# Side-chain substitutions in a minibinder against a cyclic nucleotide-binding domain

The surface covered by the binder is a largely helical patch on a cyclic nucleotide-binding domain-containing protein from Methylococcaceae. It presents leucine, isoleucine, methionine and phenylalanine side chains, interspersed with polar and charged residues. The binder is a 93-residue helical miniprotein. All structures and binding outcomes described here come from prediction, and none has been measured.

Target sequence: MHIDLFKNTDSVETFPAGTAIFSEGEDSDGLMYVLLEGEVEVFVGGKPVNLIGPGEFLGEIGLIDRGPRSATAIATMDSKLAPINEKRFQFLVRQTPNFALAVMRSMAERLRLPRD

Starting binder sequence: SNYAEAKEAFLEEVDGDDYFDENGKINEDALKNIDGDDVLKFLRILLKYVKLARGEIKKPSDVLTDEEKKLIKKMPKEFYIAAAIFFDELFEQ

Co-folded model of the target and the binder:
Amino acid sequence: MHIDLFKNTDSVETFPAGTAIFSEGEDSDGLMYVLLEGEVEVFVGGKPVNLIGPGEFLGEIGLIDRGPRSATAIATMDSKLAPINEKRFQFLVRQTPNFALAVMRSMAERLRLPRD
Amino acid sequence: SNYAEAKEAFLEEVDGDDYFDENGKINEDALKNIDGDDVLKFLRILLKYVKLARGEIKKPSDVLTDEEKKLIKKMPKEFYIAAAIFFDELFEQ
């Protein structure tokens, strides 16, 4: 996803290397994030499952279902993220047709079912 | 718990014949000015079908309410195509 859509400095959150953006089981508060700078690693049950680079999403399932976080996300380096709440999500969908499609692709990656 | 069952249940609900342009691509122009609340509700519906596949919902007929069936039928065709791709990626082997 094109990062320039999210470069509103009033909404950008900074996470030092080694800090958690969110942890498995926490209330999502209906937020997802876009990574603007840095790198984030995702853990499920303490096991690494994904590495997130700039322009990619995290936490979208929690925004969609309003449930607890299904994973832990930790900044592997100093990182900047743009939080997206439900109202901002709806706005981005209206203004940027590809945003909805990008979220669906990210959902599939995060929800992928093992064959075994 | 049946992966194929969830995909088939969704596809039966949308009853689509031809969702691709001449080259089998999603027409992104048809997605302009979509109601963002409708999209969010559509994504929640997709999660319900994931729950069906995981055995958290037992019957395909119990996935959608009548209101959700009406919502899904008014979505642009491009979302049906995107949903089919979404399910294919989920059930990749």
């Amino acid at each position: 996803m094109h990062i320039d859509l999210f470069k509103n400095t009033d909404s950008v959150e900074t996470f030092p290397a080694g800090t958690a953006i969110f942890s498995e089981g926490e209330d999502s508060d209906g937020l997802m994030y876009v990574l603007l700078e840095g790198e984030v690693e995702v853990f499920v049950g303490g096991k690494p499952v994904n590495l997130i680079g700039p322009g990619e999403f995290l936490g979208e399932i929690g925004l969609i279902d309003r449930g607890p976080r299904s994973a832990t996300a930790i900044a592997t380096m100093d990182s900047k993220l743009a939080p997206i709440n439900e109202k901002r999500f709806q706005f981005l969908v209206r203004q940027t047709p590809n945003f909805a499609l990008a979220v669906m692709r990210s959902m599939a990656e995060r929800l992928r079912l093992p064959r075994d | 718990s049946n992966y194929a069952e969830a995909k088939e249940a969704f596809l039966e609900e949308v009853d689509g014949d031809d969702y691709f342009d001449e080259n089998g691509k999603i027409n992104e122009d048809a997605l302009k000015n979509i109601d963002g609340d409708d999209v969010l509700k559509f994504l929640r519906i997709l999660l319900k079908y994931v729950k069906l596949a995981r055995g958290e919902i037992k019957k395909p007929s119990d996935v959608l309410t009548d209101e959700e069936k009406k919502l899904i039928k008014k979505m642009p065709k491009e979302f049906y195509i995107a949903a089919a791709i979404f399910f294919d990626e989920l059930f990749e082997q």

Every substitution is made in the binder, and each variant is compared with its parent, the best design up to that point.

## 1. Position 79

The predicted verdict on phenylalanine 79 to methionine is improved binding. In the binder's fourth helix, Phe79 rests against the target's Ala100 and Met104, whereas methionine only grazes Met104. Contact therefore shrinks, and the benefit may lie in removing a rigid ring that fits awkwardly. This variant becomes the parent.

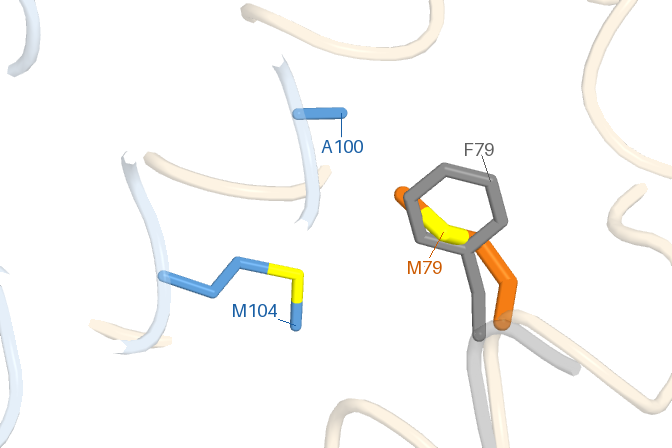
Phenylalanine 79 to methionine beside Ala100 and Met104, with the old side chain gray, the new one orange and target residues blue. The close-ups each come from a single predicted structure, whose polar contacts are dashed; the text goes by what most predictions agree on, which may be fewer bonds.

## 2. Position 37

After aspartate 37 to glutamate, the binder is predicted to bind much as before. Asp37, in the second helix, hydrogen bonds to the target's Gln90, which the longer glutamate merely brushes. That bond appears dispensable, and the parent is retained.

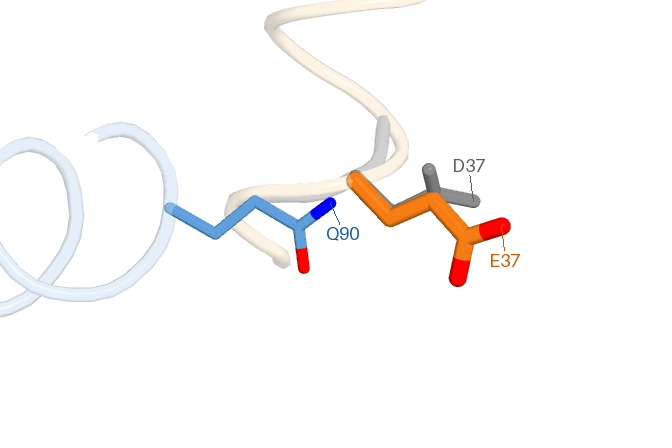
Aspartate 37 to glutamate near the target's Gln90.

## 3. Positions 1, 20 and 89

Under serine 1 to methionine, phenylalanine 20 to tyrosine and glutamate 89 to lysine, predicted affinity holds steady. The first two are loop positions without lasting target contact. In the fourth helix, Lys89 trades a backbone hydrogen bond to the target's Arg112 for contact with Ala108, possibly an even exchange. None is kept.

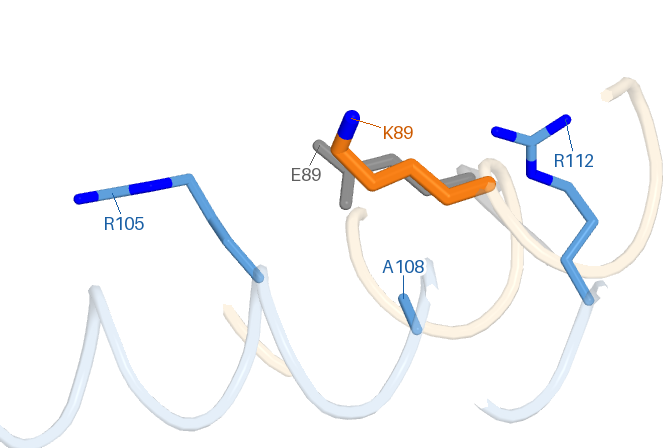
Glutamate 89 to lysine with target residues Arg105, Ala108 and Arg112.

## 4. Positions 39, 46 and 89

Owing to valine 39 to leucine, leucine 46 to phenylalanine and glutamate 89 to alanine, the modelled complex weakens markedly. Leu39 reaches beyond the target's Val93 to Phe89 and Ala100, Phe46 loses a faint contact with Met104, and Ala89 preserves the backbone bond to Arg112. Elsewhere, contacts with the target's Ile61, Asn98 and Leu101 are lost. Added bulk in the second helix may displace the binder, and the set is discarded.

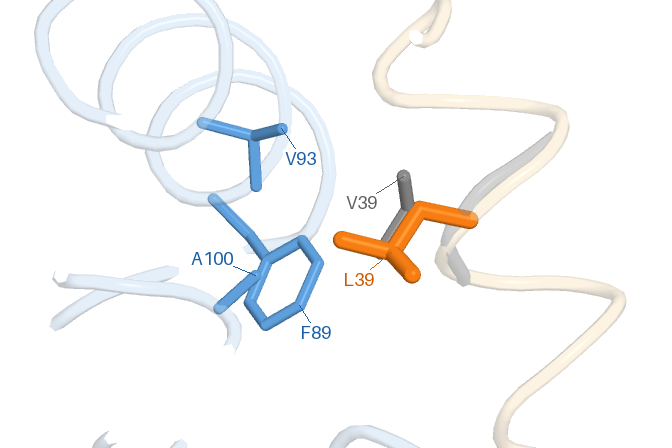
Valine 39 to leucine with target residues Phe89, Val93 and Ala100.

## 5. Positions 26, 30 and 92

The computed verdict on isoleucine 26 to valine, alanine 30 to aspartate and glutamate 92 to serine is essentially unchanged binding. The smaller Val26 still meets the target's Leu101, Asp30 stays off the interface, and Ser92 skims Arg112 as glutamate does. These loop substitutions disturb little, and the parent stands.

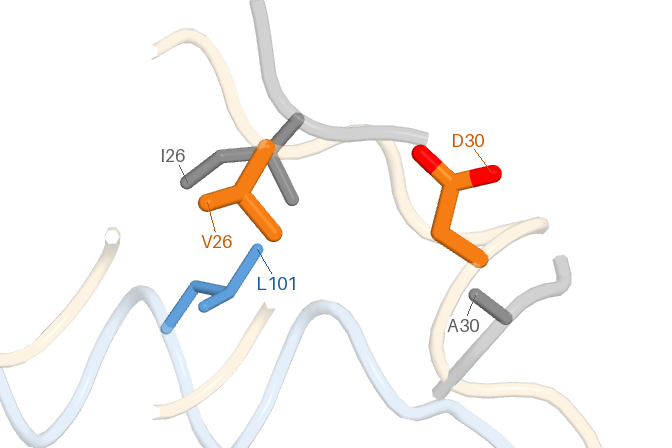
Isoleucine 26 to valine and alanine 30 to aspartate, shown with the target's Leu101.

## 6. Position 28

After glutamate 28 to isoleucine, the binder is expected to bind about as before. This loop residue gives up a hydrogen bond to the target's Asn98 and settles against Pro97 instead. A nonpolar contact seems to compensate for a polar one, and the substitution is not adopted.

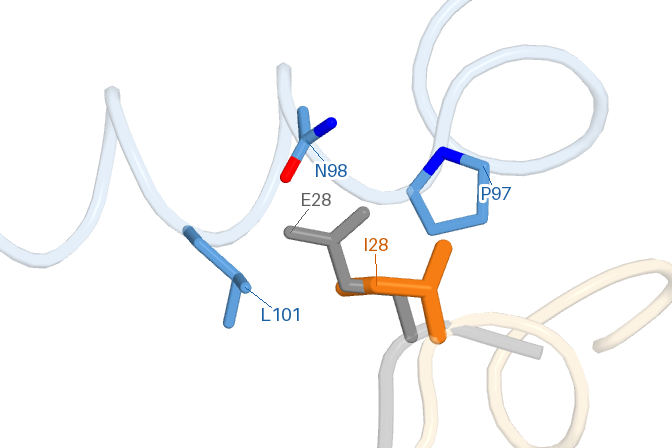
Glutamate 28 to isoleucine with target residues Pro97, Asn98 and Leu101.

## 7. Positions 5, 79 and 88

Under glutamate 5 to aspartate, methionine 79 to alanine and aspartate 88 to serine, computed affinity stays level. Positions 5 and 88 lie off the interface, and Ala79 loses the marginal contact with the target's Met104. Tolerance of alanine supports the inference that the earlier gain comes from removing phenylalanine. The parent keeps Met79.

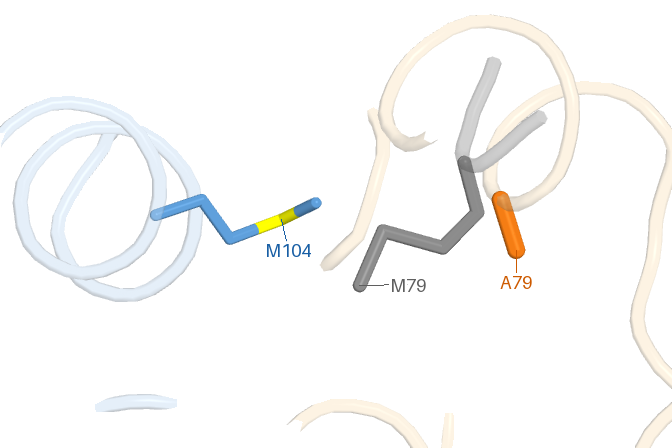
Methionine 79 to alanine near the target's Met104.

## 8. Positions 28, 33 and 89

Owing to glutamate 28 to isoleucine, asparagine 33 to glycine and glutamate 89 to lysine, the predicted complex strengthens. Ile28 now lies across the target's Pro97, Asn98 and Leu101, Gly33 approaches Arg94, and Lys89 meets Ala108. Neither Ile28 nor Lys89 brings a gain in the earlier variants. Glycine may let the loop settle differently, but its effect is not isolated. All three pass into the new parent.

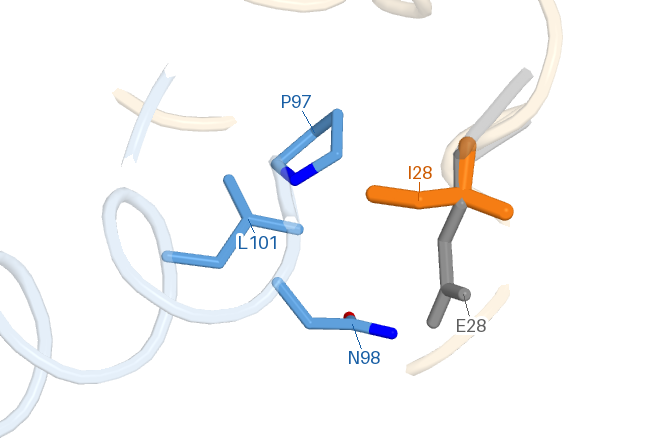
Glutamate 28 to isoleucine beside Pro97, Asn98 and Leu101 of the target.

## 9. Positions 37, 44 and 82

The predicted verdict on aspartate 37 to histidine, arginine 44 to lysine and alanine 82 to isoleucine is greatly reduced binding. Arg44, in the second helix, forms a salt bridge with the target's Glu86 and a hydrogen bond to the Ile64 backbone. Lysine keeps the charge but makes neither, plausibly because it lacks the reach and multiple donors of the guanidinium group. His37 loses the bond to Gln90, while Ile82 adds Leu101 to its Met104 contact and may crowd the site. The variant is rejected.

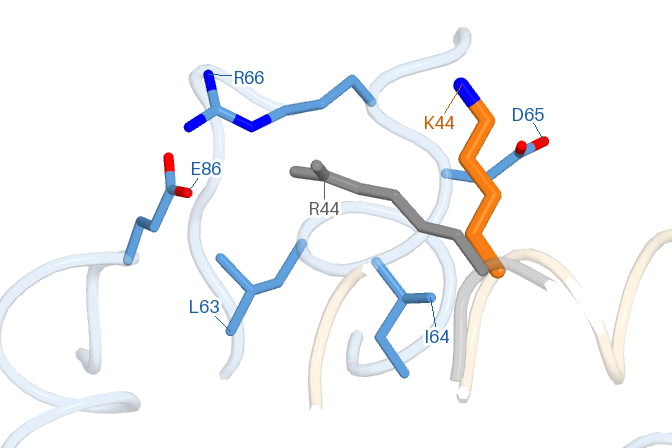
Arginine 44 to lysine with target residues Ile64, Asp65, Arg66 and Glu86.

## 10. Positions 3, 28 and 86

After tyrosine 3 to glutamate, isoleucine 28 to phenylalanine and phenylalanine 86 to tyrosine, the binder is predicted to bind far more loosely. Glu3 abandons the target's Leu113, and Phe28 loses Pro97. In the fourth helix, Tyr86 keeps Met104 but shifts from Met107 and Ala108 toward Arg105. Its hydroxyl may suit that nonpolar site poorly, although any of the three could be responsible. None is retained.

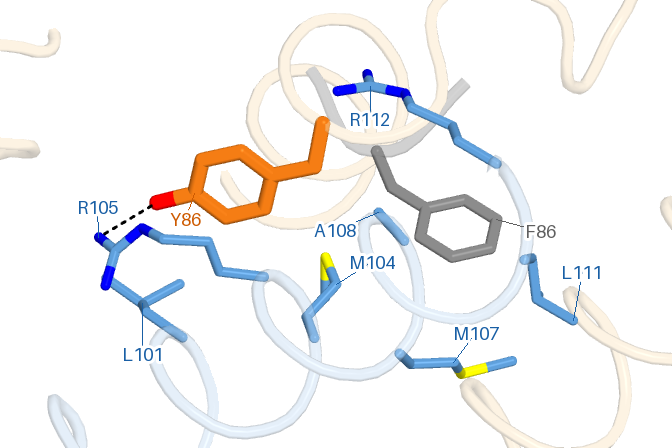
Phenylalanine 86 to tyrosine with target residues Met104, Arg105, Met107 and Ala108.

## 11. Position 28

Under isoleucine 28 to leucine, predicted affinity is little changed. Leucine retains the target's Asn98 and Leu101 while releasing Pro97, suggesting that the exact branching matters little here. Isoleucine remains in the parent.

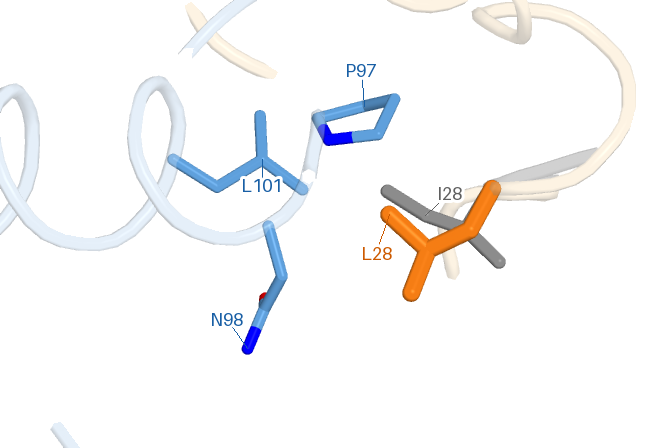
Isoleucine 28 to leucine with target residues Pro97, Asn98 and Leu101.

## 12. Positions 26, 32 and 40

With isoleucine 26 to phenylalanine, lysine 32 to asparagine and leucine 40 to phenylalanine, the modelled complex stays about as stable as before. Phe26 still covers the target's Leu101, and Asn32 remains at the fringe of Pro97. Phe40 adds Leu63 to the leucine's contacts with Ile64, Glu86 and Phe89. There is apparently room for these rings but no net reward, so the parent stands.

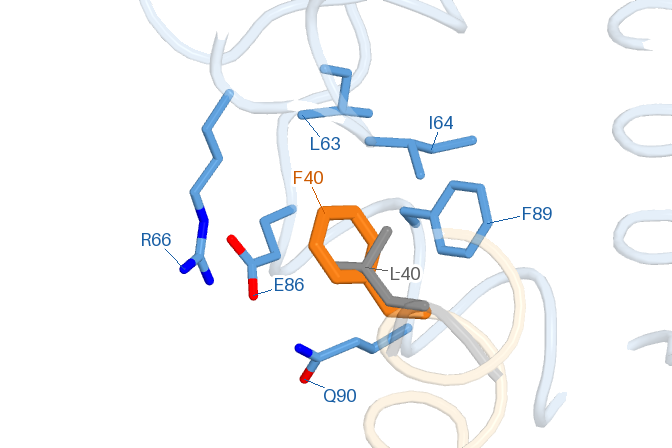
Leucine 40 to phenylalanine with target residues Leu63, Ile64, Glu86 and Phe89.

## 13. Positions 37, 78 and 91

The computed verdict on aspartate 37 to glutamate, glutamate 78 to aspartate and phenylalanine 91 to glutamate is improved binding. Glu37 leans on the target's Gln90 without a hydrogen bond, Asp78 stays clear of the target, and Glu91 gives up slight contacts with Leu113 and Arg115. Meanwhile, the binder's Arg54 gains contact with Arg115 and its Phe86 with Leu111. Glu37 alone is neutral in an earlier parent, so removing the ring at 91 may help this end settle, although the credit cannot be assigned. All three are carried forward.

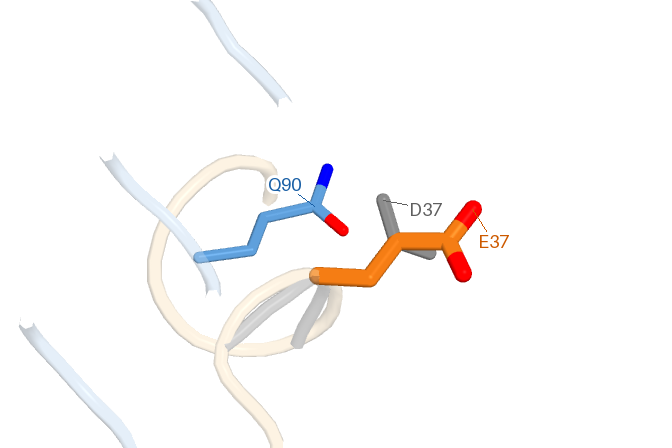
Aspartate 37 to glutamate beside the target's Gln90.

## 14. Positions 34, 40 and 43

After isoleucine 34 to asparagine, leucine 40 to methionine and leucine 43 to tyrosine, the binder is expected to bind more loosely. Asn34 loses a light contact with the target's Val93, and Met40 extends to Gln90. Tyr43 keeps Ile64, Met104 and Met107, adds Phe89 and Val103, and hydrogen bonds to the Ala100 backbone. However, the binder's Leu47 leaves the target's Ile61, and contact with Asn98 is also lost, so the larger ring may be pushing the partners out of register. The set is dropped.

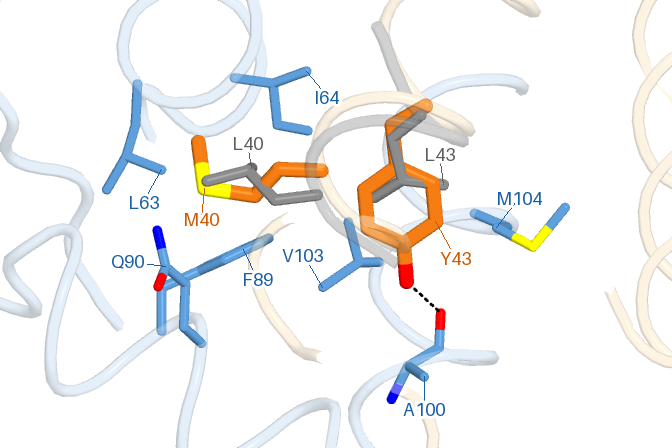
Leucine 43 to tyrosine and leucine 40 to methionine with target residues Ile64, Phe89, Gln90, Ala100 and Met104.

## 15. Position 86

Under phenylalanine 86 to tryptophan, computed affinity holds steady. The indole preserves contact with the target's Met104, Met107, Ala108 and Leu111 and hydrogen bonds to the Met104 backbone, while the binder's Lys89 loses Ala108. The site evidently accepts a larger ring, and even a polar group that finds a partner. Phe86 stays.

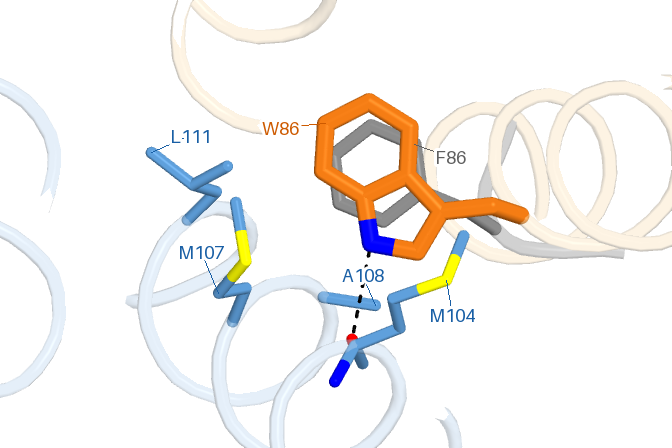
Phenylalanine 86 to tryptophan with target residues Met104, Met107, Ala108 and Leu111.

## 16. Positions 28, 43 and 44

Owing to isoleucine 28 to asparagine, leucine 43 to valine and arginine 44 to methionine, the predicted complex weakens. Asn28 exchanges nonpolar contact for a hydrogen bond to the target's Asn98, and Val43 keeps the leucine's partners. Met44 still touches Ile64 but can form neither the backbone bond nor the salt bridge to Glu86. As with lysine, losing these interactions is a plausible cause, and the parent is kept.

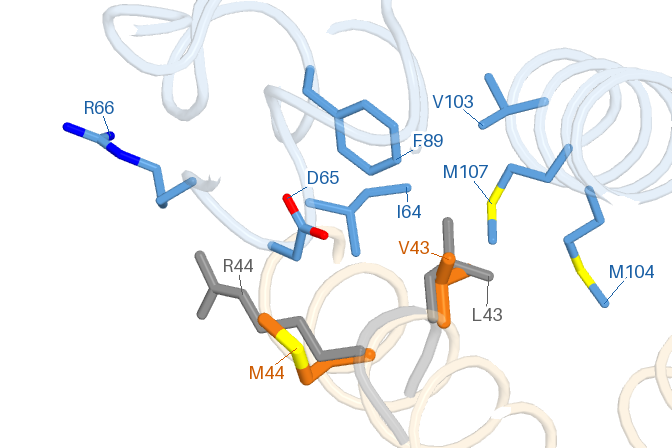
Leucine 43 to valine and arginine 44 to methionine with target residues Ile64, Met104 and Met107.

## 17. Positions 26, 36 and 54

The predicted verdict on isoleucine 26 to leucine, glycine 36 to histidine and arginine 54 to glutamate is sharply reduced binding. Leu26 maintains contact with the target's Leu101. His36 meets Gln90 and hydrogen bonds to Arg94, but adds bulk where glycine allows close approach. Glu54 loses the arginine's hydrogen bond to the Leu111 backbone and fails to engage Arg115 despite its opposite charge. Either second-helix substitution could explain the decline, and the set is rejected.

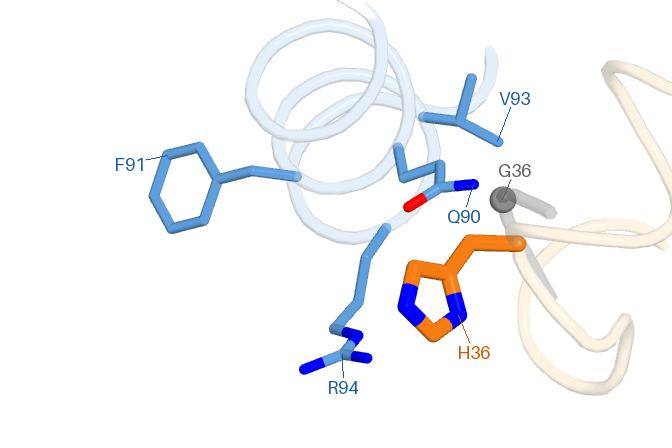
Glycine 36 to histidine with target residues Gln90, Val93 and Arg94.

## 18. Positions 31, 47 and 89

After leucine 31 to alanine, leucine 47 to lysine and lysine 89 to histidine, the binder is predicted to bind much more weakly. Ala31 only just reaches the target's Pro97, while His89 preserves the lysine's contacts. Lys47 gains a salt bridge with Asp65 but loses Ile64 and Met107. An ion pair probably repays little of the cost of placing a charge among nonpolar residues, though the shortened residue 31 may contribute. The parent is unchanged.

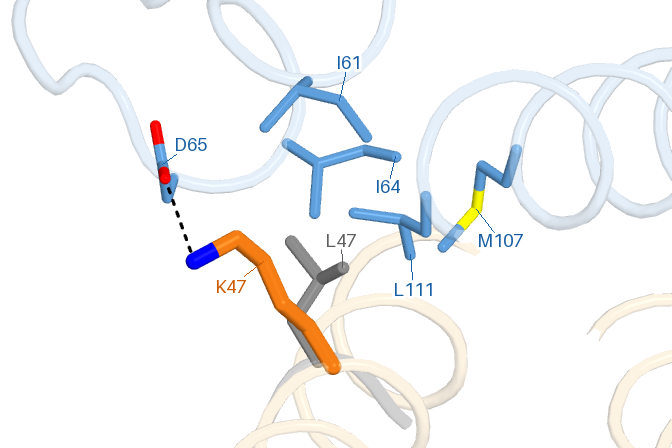
Leucine 47 to lysine with target residues Ile61, Ile64, Asp65 and Met107.

## 19. Positions 28, 37 and 82

Under isoleucine 28 to aspartate, glutamate 37 to aspartate and alanine 82 to leucine, predicted affinity falls steeply. Asp28 retains only glancing contact with the target's Pro97, Asn98 and Leu101. Asp37 restores the hydrogen bond to Gln90 seen in earlier parents. Leu82, like Ile82 before it, extends from Met104 to Leu101. Crowding at 82 would fit both results, but the loss of close contact at 28 may also matter. None is adopted.

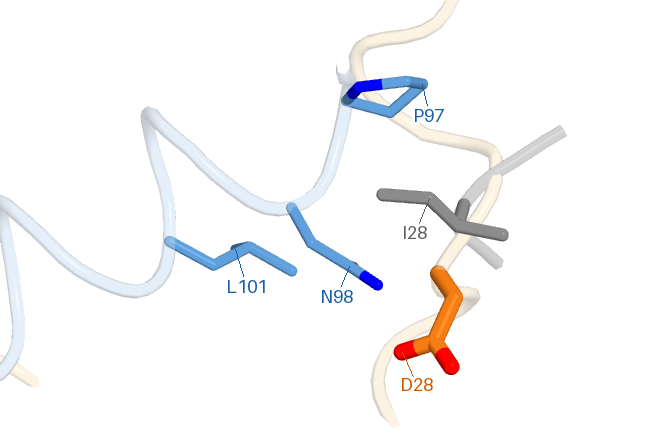
Isoleucine 28 to aspartate with target residues Pro97, Asn98 and Leu101.

## What the predictions favor at this surface

The best design overall is variant 13, which carries Ile28, Gly33, Glu37, Asp78, Met79, Lys89 and Glu91. It is predicted to bind far better than the starting design, and its interface is modelled with confidence.

Final binder sequence: SNYAEAKEAFLEEVDGDDYFDENGKINIDALKGIDGEDVLKFLRILLKYVKLARGEIKKPSDVLTDEEKKLIKKMPKDMYIAAAIFFDKLEEQ

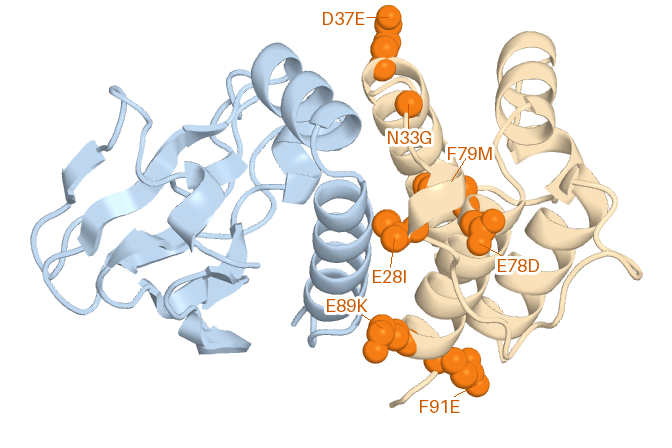
The final complex, with the target pale blue, the binder pale orange and side chains that differ from the start as orange spheres.

The predictions favor a nonpolar core in which the binder's Leu40, Leu43 and Leu47 cover the target's Ile61, Ile64, Phe89, Met104 and Met107. Binder position 40 also accepts phenylalanine. Position 86 suits phenylalanine or tryptophan against the target's helix from Met104 to Leu111, with the binder's Leu90 alongside. Arginines at binder positions 44 and 54 appear to secure this core, both through hydrogen bonds to the target's backbone and the former also through a salt bridge to Glu86.

At the margin, isoleucine or leucine suits binder position 28 near the target's Asn98, and position 26 accepts several nonpolar side chains against Leu101. Methionine or alanine appears preferable to phenylalanine at binder position 79.

The models argue against replacing either arginine, placing a charge at 47, introducing tyrosine at 43 or 86, or enlarging residues 36, 39 and 82, although each of these cautions rests on combined substitutions. Additional contacts often bring no predicted gain, and this surface seems to reward side chains that fit without displacing the rest of the interface.